The target was the IIA subunit of a glucose-subfamily phosphotransferase system (PTS) from Enterococcus aquimarinus. Its site spanned strands, loops and helices, with a hydrophobic patch beside polar and charged residues.

Target sequence: MILFGLKRKETYVAFMAGKVLPLEMVKDPVFSKKIMGDGFAIEPTNGEVVAPCDGEIVTVFPTGHAYGLREKNGREILIHLGIDTVELKGKGFKPFVTEGQKVKAGDRLAEMDLELVKEAGKFTTSMLLFTTGEQVEVLKENQVVEINEKAVIQVK

Starting antibody Fv: VH: QVQLKESGPGLVAPSQSLSITCTVSGFSLEDSRVHWVRQPPGKGLEWLGIIYGGGNTNYDSALMSRLSISKDNSKSQVFLKMNSLQSTDTAMYYCASRYVTGPHLLHYWGQGTLVTVSA VL: DVLMTQTPLSLPVSLGDQASISCRSSQIYKLLEFIRKFEWYLQKPGQSPKLLIYKKFKRYSGVPDRFSGSGSGTDFTLKISGVEAEDLGVYYCFQSVVILKTFGGGTQLEIK

Predicted complex (target, then binder):
């Protein structure tokens, strides 16, 4: 049943606590040029990672540094923890989900050990990308947000 | 039974526009992604663009100024429009769909429609 | 743009041989999804392309198990154990990791 005239609420919560950045500020051209899609980044203050929305987990990388999520509306999201962190071969990452698992916004996805990543010489900057090509407005640019904080972005 | 079928103009003069319709049966366009791909005679496959279930589009960077992809979900039709045709736009044009339902991927191609750009 | 370079361009075989086709991407993938968004297609003469391998080297429905994919980083391989006449045609690799999708240039599998 569709409630005519009501906008489906497309709520995305902050997947980590930290400073919200536009993708253009990410220190890697693959992300900053939006080659993989539009989205936003967080410079994290805490390593806890949660689902930004309801959906199904379609990918958990064996290294635990990245997670693919498909929403019921067909949007696909990639959450990528840190930069060049695939090179850590799983060190510093603990997944809490498996492929095929249904999740709700705020369900725990992963933990990233921020100190380990920094000591290995890697950036902890983490990204949320819409790999299905949606355009994103960042509502809280340069603000520090808490995990699960609402209204950080809006899909245009 | 799932089918895709392209319908195009066949012969088109240079500088004119191309319009091709891809008619899809067997599943909902609201839940599928449709790619457009072309193949010049004797050559390889060239990706042109995609339209997602929600209506977003992405185009090949070299062609994006001349391409438009749109759809009508109620008619199960996807449309390709290309402006300012040149002889190098002569190709077989395909639509291909991707539809995911639970664990299953359904991936189908139309049989293609030949478009010839000739004076 | 991600360029996909296939080798060889033409691969003559005898029936029953093993065939090996390579595809190399132009991007160094620090990114997680390439093997899950990397695909192989076969286009038989006079036909539309058909999906063979997708999503982390999974065979598409109806594809015989003599087809297998492998690879990591920038290098990917399609192998055909015991080539049959129905396997003849042009093979294409395809990446959909990034917004702008690309095919490889193709490899023609043909009988000696």
């Amino acid at each position: 049943m569709i409630l005519f005239g009501l906008k489906r609420k497309e709520t995305y919560v902050a997947f980590m606590a930290g400073k919200v950045l536009p993708l253009e500020m990410v220190k890697d051209p693959v992300f900053s040029k939006k080659i993989m899609g539009d989205g936003f980044a967080i410079e994290p203050t805490n390593g806890e990672v949660v689902a930004p929305c309801d959906g199904e987990i379609v990918t958990v990388f064996p290294t635990g540094h990245a997670y693919g999520l498909r929403e019921k509306n067909g949007r696909e999201i990639l959450i990528h923890l840190g930069i060049d962190t695939v090179e850590l071969k799983g060190k510093g990452f603990k997944p809490f989900v498996t492929e095929g698992q249904k999740v709700k916004a705020g369900d725990r996805l992963a933990e990233m050990d921020l100190e380990l990543v920094k000591e290995a010489g890697k950036f902890t900057t983490s990204m949320l990308l819409f790999t299905t090509g949606e355009q994103v407005e960042v509502l809280k640019e340069n603000q520090v947000v808490e995990i699960n904080e609402k209204a950080v972005i809006q899909v245009k | 039974q799932v089918q895709l079928k392209e319908s195009g103009p066949g012969l088109v003069a240079p500088s004119q526009s191309l319009s091709i319709t891809c008619t899809v049966s067997g599943f909902s366009l609201e839940d599928s992604r449709v790619h457009w791909v072309r193949q010049p005679p004797g050559k390889g496959l060239e990706w042109l663009g995609i339209i997602y279930g929600g209506g977003n589009t992405n185009y090949d960077s070299a062609l994006m100024s001349r391409l438009s992809i749109s759809k009508d979900n109620s008619k199960s039709q996807v449309f390709l429009k290309m402006n300012s045709l040149q002889s190098t736009d002569t190709a077989m044009y395909y639509c291909a769909s991707r539809y995911v339902t639970g664990p299953h991927l359904l991936h189908y191609w139309g049989q293609g429609t030949l478009v010839t750009v000739s004076a | 743009d991600v360029l996909m370079t296939q080798t060889p361009l033409s691969l003559p075989v005898s029936l029953g041989d093993q065939a090996s086709i390579s595809c190399r991407s132009s991007q160094i993938y620090k990114l997680l999804e390439f093997i899950r968004k990397f695909e192989w297609y076969l286009q038989k003469p006079g036909q539309s392309p058909k999906l063979l391998i997708y999503k982390k080297f999974k065979r598409y429905s109806g594809v015989p198990d003599r087809f297998s994919g492998s690879g990591s980083g920038t290098d990917f391989t399609l192998k055909i154990s015991g080539v049959e006449a129905e396997d003849l045609g042009v093979y294409y690799c395809f990446q959909s990791v990034v917004i702008l999708k690309t095919f490889g240039g193709g490899t023609q599998l043909e009988i000696k």

Residues are numbered sequentially along each chain, not by an antibody scheme. All structures and binding effects were computed, and experiments might show otherwise.

At the start, light-chain CDR-L1 and CDR-L3 covered target V30, F31, I35, M36, F61 and L78, while heavy-chain CDR-H2 met target T132 and E134. Salt bridges joined heavy-chain R33 and light-chain K37 to target E76, and light-chain R36 to target E99. This Fv was the first working design.

## Light-chain I99V

Light-chain I99V, in CDR-L3, was predicted to weaken binding greatly. The isoleucine had rested against target M36, G37 and T131 while its backbone hydrogen-bonded to that of target I35. With valine, just one carbon smaller, the antibody could not be placed reliably, suggesting that the fuller side chain helped seat the loop. Isoleucine was retained.

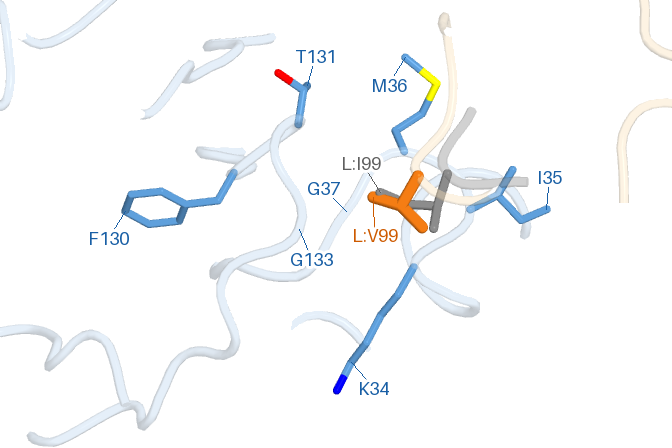
Light-chain I99V, with the old side chain in gray, the new in orange, and target residues including I35, M36, G37 and T131 in blue. Here and below, any dashes link polar atoms that lie close in one sampled model; some don't hold up in repeat predictions, and the text doesn't count them.

## Light-chain K30P+V98G+I99R

The variant with light-chain K30P+V98G+I99R was predicted to bind worse. Light-chain K30 had grazed target D84 and V86, while light-chain V98 and I99 had held the target's I35–G37 loop. No dependable complex emerged. Proline restricts the backbone, glycine removes packing surface and arginine adds charge, but their effects could not be separated. All three were dropped.

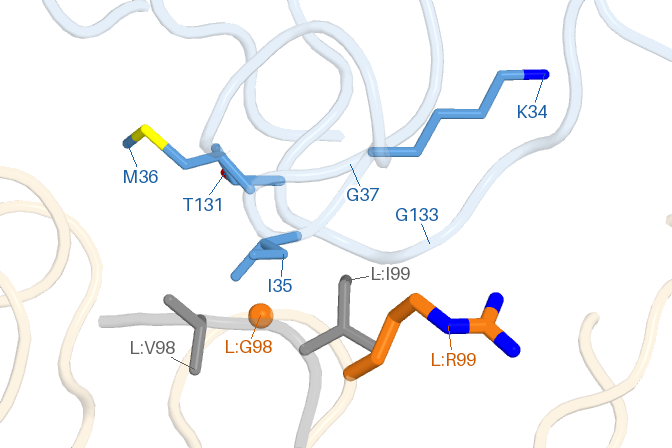
Light-chain V98G and I99R beside target I35, M36, G37 and T131.

## Light-chain L32I

Predicted binding was reduced by light-chain L32I, in CDR-L1. Leucine had contacted target L78, whereas the variant had no well-defined binding mode. Isoleucine has the same size but branches nearer the backbone, so shape probably mattered here as well as hydrophobicity. The working design kept leucine.

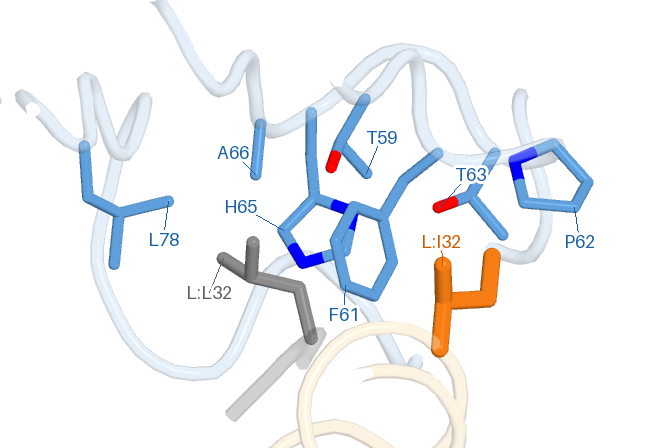
Light-chain L32I, overlaid on the working design's pose, near target F61, P62 and L78.

## Light-chain E33H

Light-chain E33H was predicted to be deleterious and was not adopted. This CDR-L1 glutamate had lain against target F61, possibly through its methylene groups. Histidine can also pack against an aromatic ring, yet the variant's placement was uncertain, and the contacts did not explain the loss.

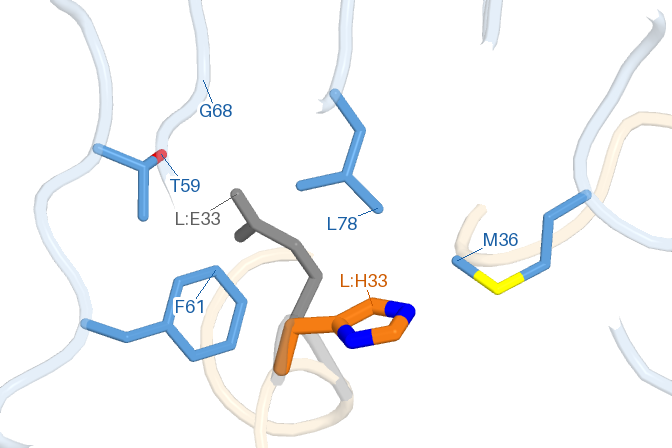
Light-chain E33H with target T59, F61 and L78.

## Light-chain L32E

Light-chain L32E was predicted to weaken binding. It put a carboxylate where leucine had met target L78, and no reliable arrangement was found. The cost of stripping water from a charge beside a nonpolar surface was a plausible cause. Leucine stayed, having fared better than both its isomer and an acid.

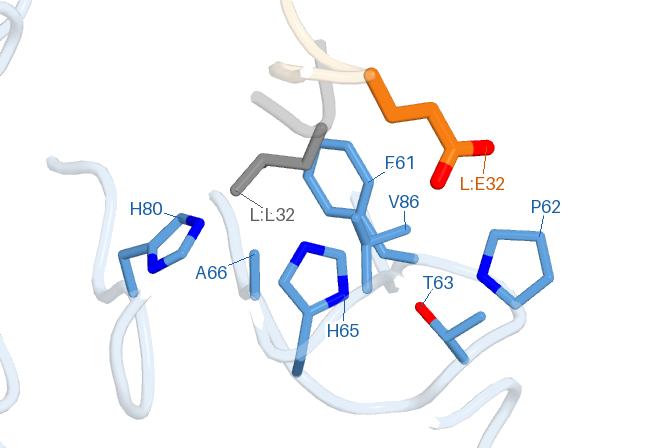
Light-chain L32E near target F61, P62, H65 and H80.

## Heavy-chain N58Y

With heavy-chain N58Y, in CDR-H2, predicted binding was sharply reduced. Asparagine had only brushed target G133, so lost contact hardly accounted for the effect. The site may have lacked room for a ring, although the modelled complex was too uncertain to show this. The change was discarded.

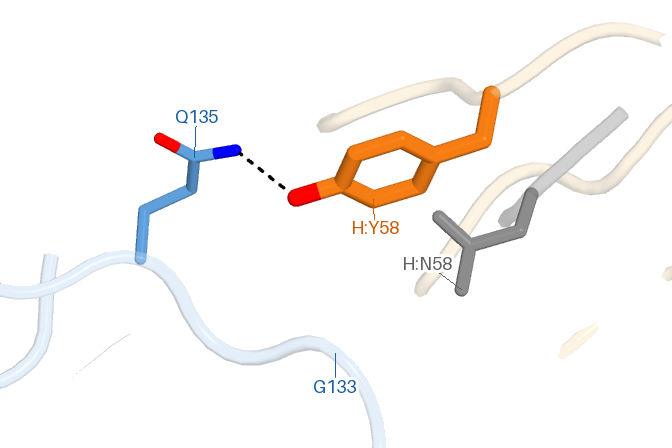
Heavy-chain N58Y beside target G133 and Q135.

## Heavy-chain Y52K

Heavy-chain Y52K was predicted to be strongly deleterious. The CDR-H2 tyrosine had pressed against target T132, and the lysine variant found no convincing orientation. A flexible, charged chain was probably a poor substitute for the broad face of a ring. Tyrosine remained.

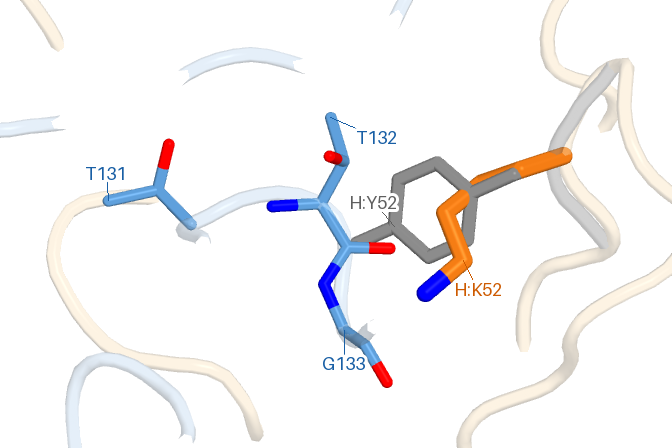
Heavy-chain Y52K, superimposed on the working design's pose, with target T131, T132 and G133.

## Light-chain V98Y

Light-chain V98Y was predicted to be about neutral. Valine had contacted target I35, and tyrosine reached both I35 and M36, while light-chain L31 lost its contact with target V30. This CDR-L3 position evidently had room for a ring, but the gain and loss may have cancelled. The working design kept valine.

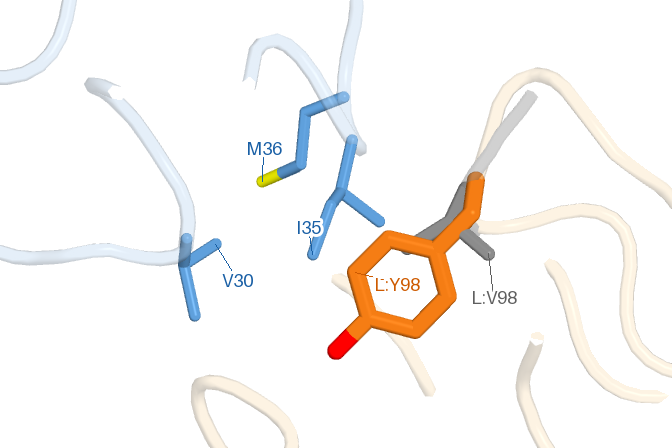
Light-chain V98Y with target V30, I35 and M36.

## Heavy-chain G54H

Heavy-chain G54H was predicted to strengthen binding greatly. Glycine at this CDR-H2 position had made no persistent target contact, whereas histidine hydrogen-bonded to target R75. Elsewhere, light-chain Y29 replaced light-chain L31 against target V30. The benefit probably came from extending a polar ring, able to donate or accept hydrogen bonds, toward surface that glycine could not reach. This variant became the working design.

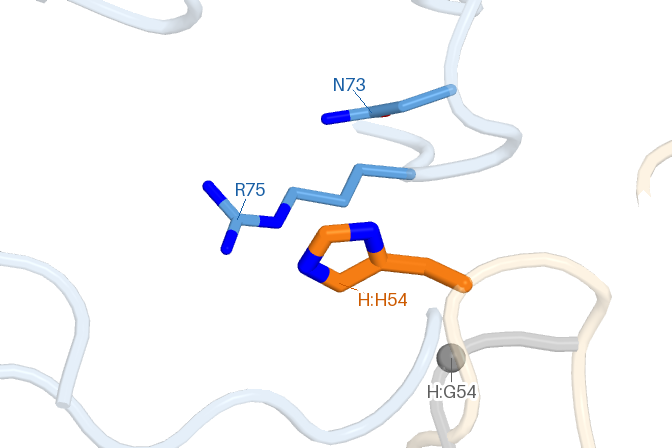
Heavy-chain G54H beside target N73 and R75.

## Light-chain V98K

The light-chain V98K variant was predicted to bind far worse than the new working design. Valine had sat against target I35, and with lysine no trustworthy complex was obtained. Since tyrosine had been tolerated, charge beside target I35 and M36 was a likelier cause than bulk. The change was rejected.

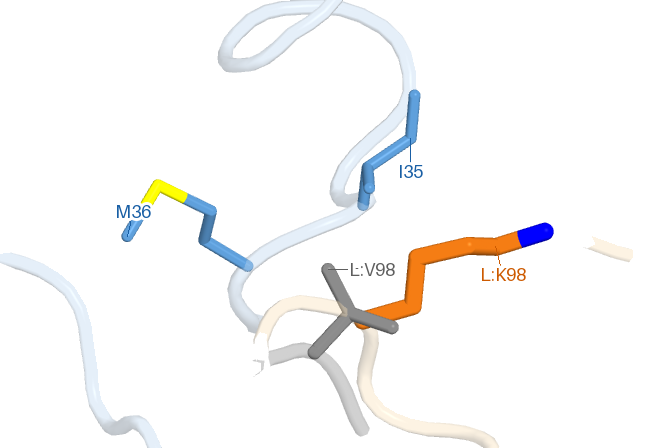
Light-chain V98K next to target I35 and M36.

## Heavy-chain N56S + light-chain R36I+V98G

Heavy-chain N56S + light-chain R36I+V98G was predicted to weaken binding. Serine lost the asparagine's hydrogen bond to the target T132 backbone. Isoleucine made no lasting contact where arginine had hydrogen-bonded to target T59 and paired with target E99. Glycine only skimmed target I35, which valine had packed against.

The antibody shifted, bringing light-chain L31 onto target D84, V86 and E87 and taking light-chain I99 off target M36 and G37. Each change removed an interaction, so none could be blamed alone, and none was kept.

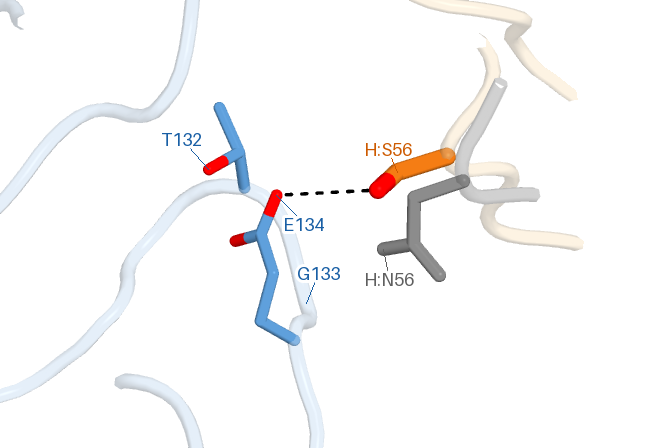
Heavy-chain N56S with target T132, G133 and E134.

## Light-chain V97L

Predicted binding was greatly reduced by light-chain V97L, in CDR-L3. Valine had made only glancing contact with target M36, and leucine made no steady contact. The antibody moved, however: light-chain V98 left target I35 for M36 and T131, and light-chain I99 lost its backbone hydrogen bond to target I35 and its packing against M36. The harm therefore seemed indirect, arising from displaced neighbours. Leucine was not carried forward.

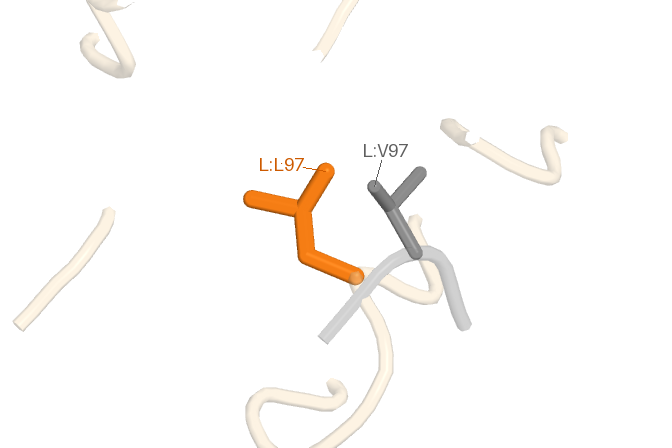
Light-chain V97L, with no target residue near enough to be drawn.

## Heavy-chain R33Y+N56H + light-chain L31F

Heavy-chain R33Y+N56H + light-chain L31F was predicted to be beneficial. In CDR-H1, arginine had formed a salt bridge with target E76 but lay near the positive target R70. Tyrosine hydrogen-bonded to E76 instead, perhaps relieving repulsion. In CDR-H2, histidine exchanged the asparagine's hydrogen bond to the target T132 backbone for one to the G133 backbone, and lay against target G133 and E134. The CDR-L1 phenylalanine had no steady contact, although leucine had touched target M36.

Heavy-chain N58 also gained a hydrogen bond to the target T132 backbone, and light-chain R36 reached target F61. No variant isolated these changes, and all three entered the working design together.

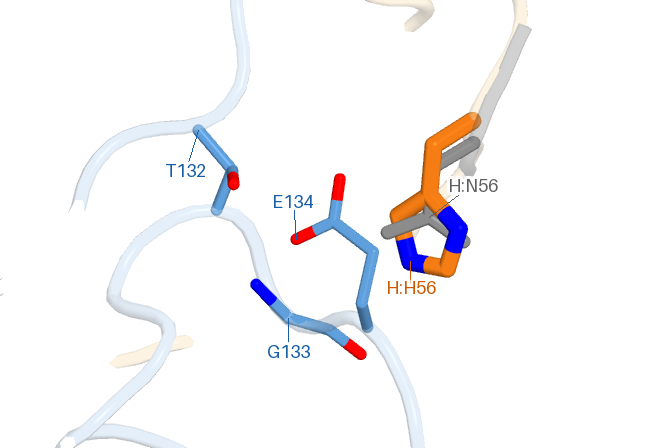
Heavy-chain N56H with target T132, G133 and E134.

## Light-chain V97W

Predicted binding was improved by light-chain V97W. Like valine, tryptophan merely grazed target M36, and the differences lay elsewhere. Heavy-chain Y33 packed against target E76, the heavy-chain V100 backbone hydrogen-bonded to target R70, and light-chain F31 met target F31. Light-chain K30 and R36 lost their packing against target F31 and F61, respectively. Tryptophan may have adjusted the surrounding loops, but its own contacts did not explain why it helped where leucine had harmed. The change was kept.

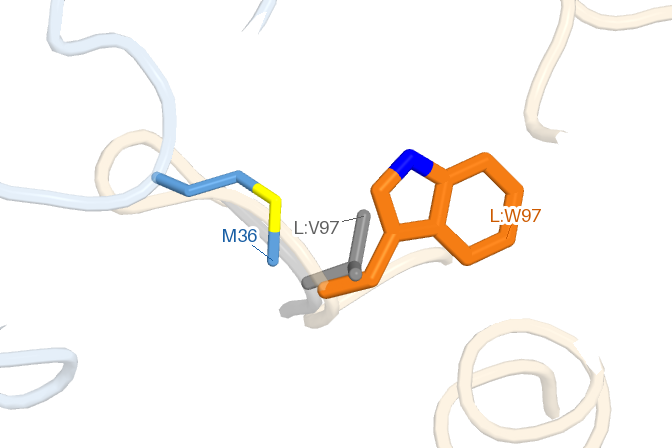
Light-chain V97W near target M36.

## The final design

The best design carried heavy-chain R33Y+G54H+N56H and light-chain L31F+V97W. It was predicted to bind far better than the starting Fv, with a confidently modelled interface.

Final sequence: VH: QVQLKESGPGLVAPSQSLSITCTVSGFSLEDSYVHWVRQPPGKGLEWLGIIYGHGHTNYDSALMSRLSISKDNSKSQVFLKMNSLQSTDTAMYYCASRYVTGPHLLHYWGQGTLVTVSA VL: DVLMTQTPLSLPVSLGDQASISCRSSQIYKFLEFIRKFEWYLQKPGQSPKLLIYKKFKRYSGVPDRFSGSGSGTDFTLKISGVEAEDLGVYYCFQSWVILKTFGGGTQLEIK

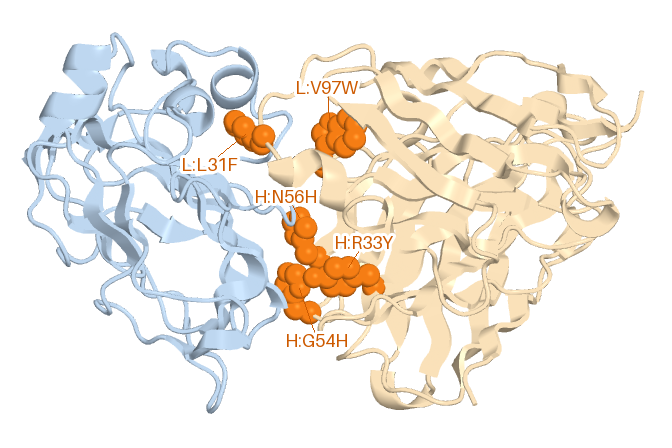
The whole final complex, with the target in pale blue, the binder in pale orange and side chains that differ from the start as orange spheres.

## What the target wanted

Over the hydrophobic patch, the predictions favored closely fitting nonpolar side chains: light-chain I99 against target M36, G37 and T131, with its backbone bonded to target I35, and light-chain L32, which ended beside target P62. Light-chain F31 finally lay among target F31, M36, F61 and H80. Light-chain position 98 accepted valine or tyrosine, position 97 did best with tryptophan, and position 33 preferred glutamate to histidine. Light-chain K30 and R36 supplied positive partners for target D84 and E99.

On the polar side, the predictions favored rings and hydrogen-bonding groups. Heavy-chain Y52, H56 and the small N58 lined target T132–E134, and heavy-chain Y33 met target E76 without adding charge near R70. Heavy-chain H54, the clearest single gain, ended against target N73–R75 and T132, hydrogen-bonded to target E134.

The predictions disfavored shortening light-chain I99, rebranching or charging light-chain L32, and placing leucine at light-chain 97 or lysine at light-chain 98. They likewise argued against lysine at heavy-chain 52 and tyrosine at heavy-chain 58.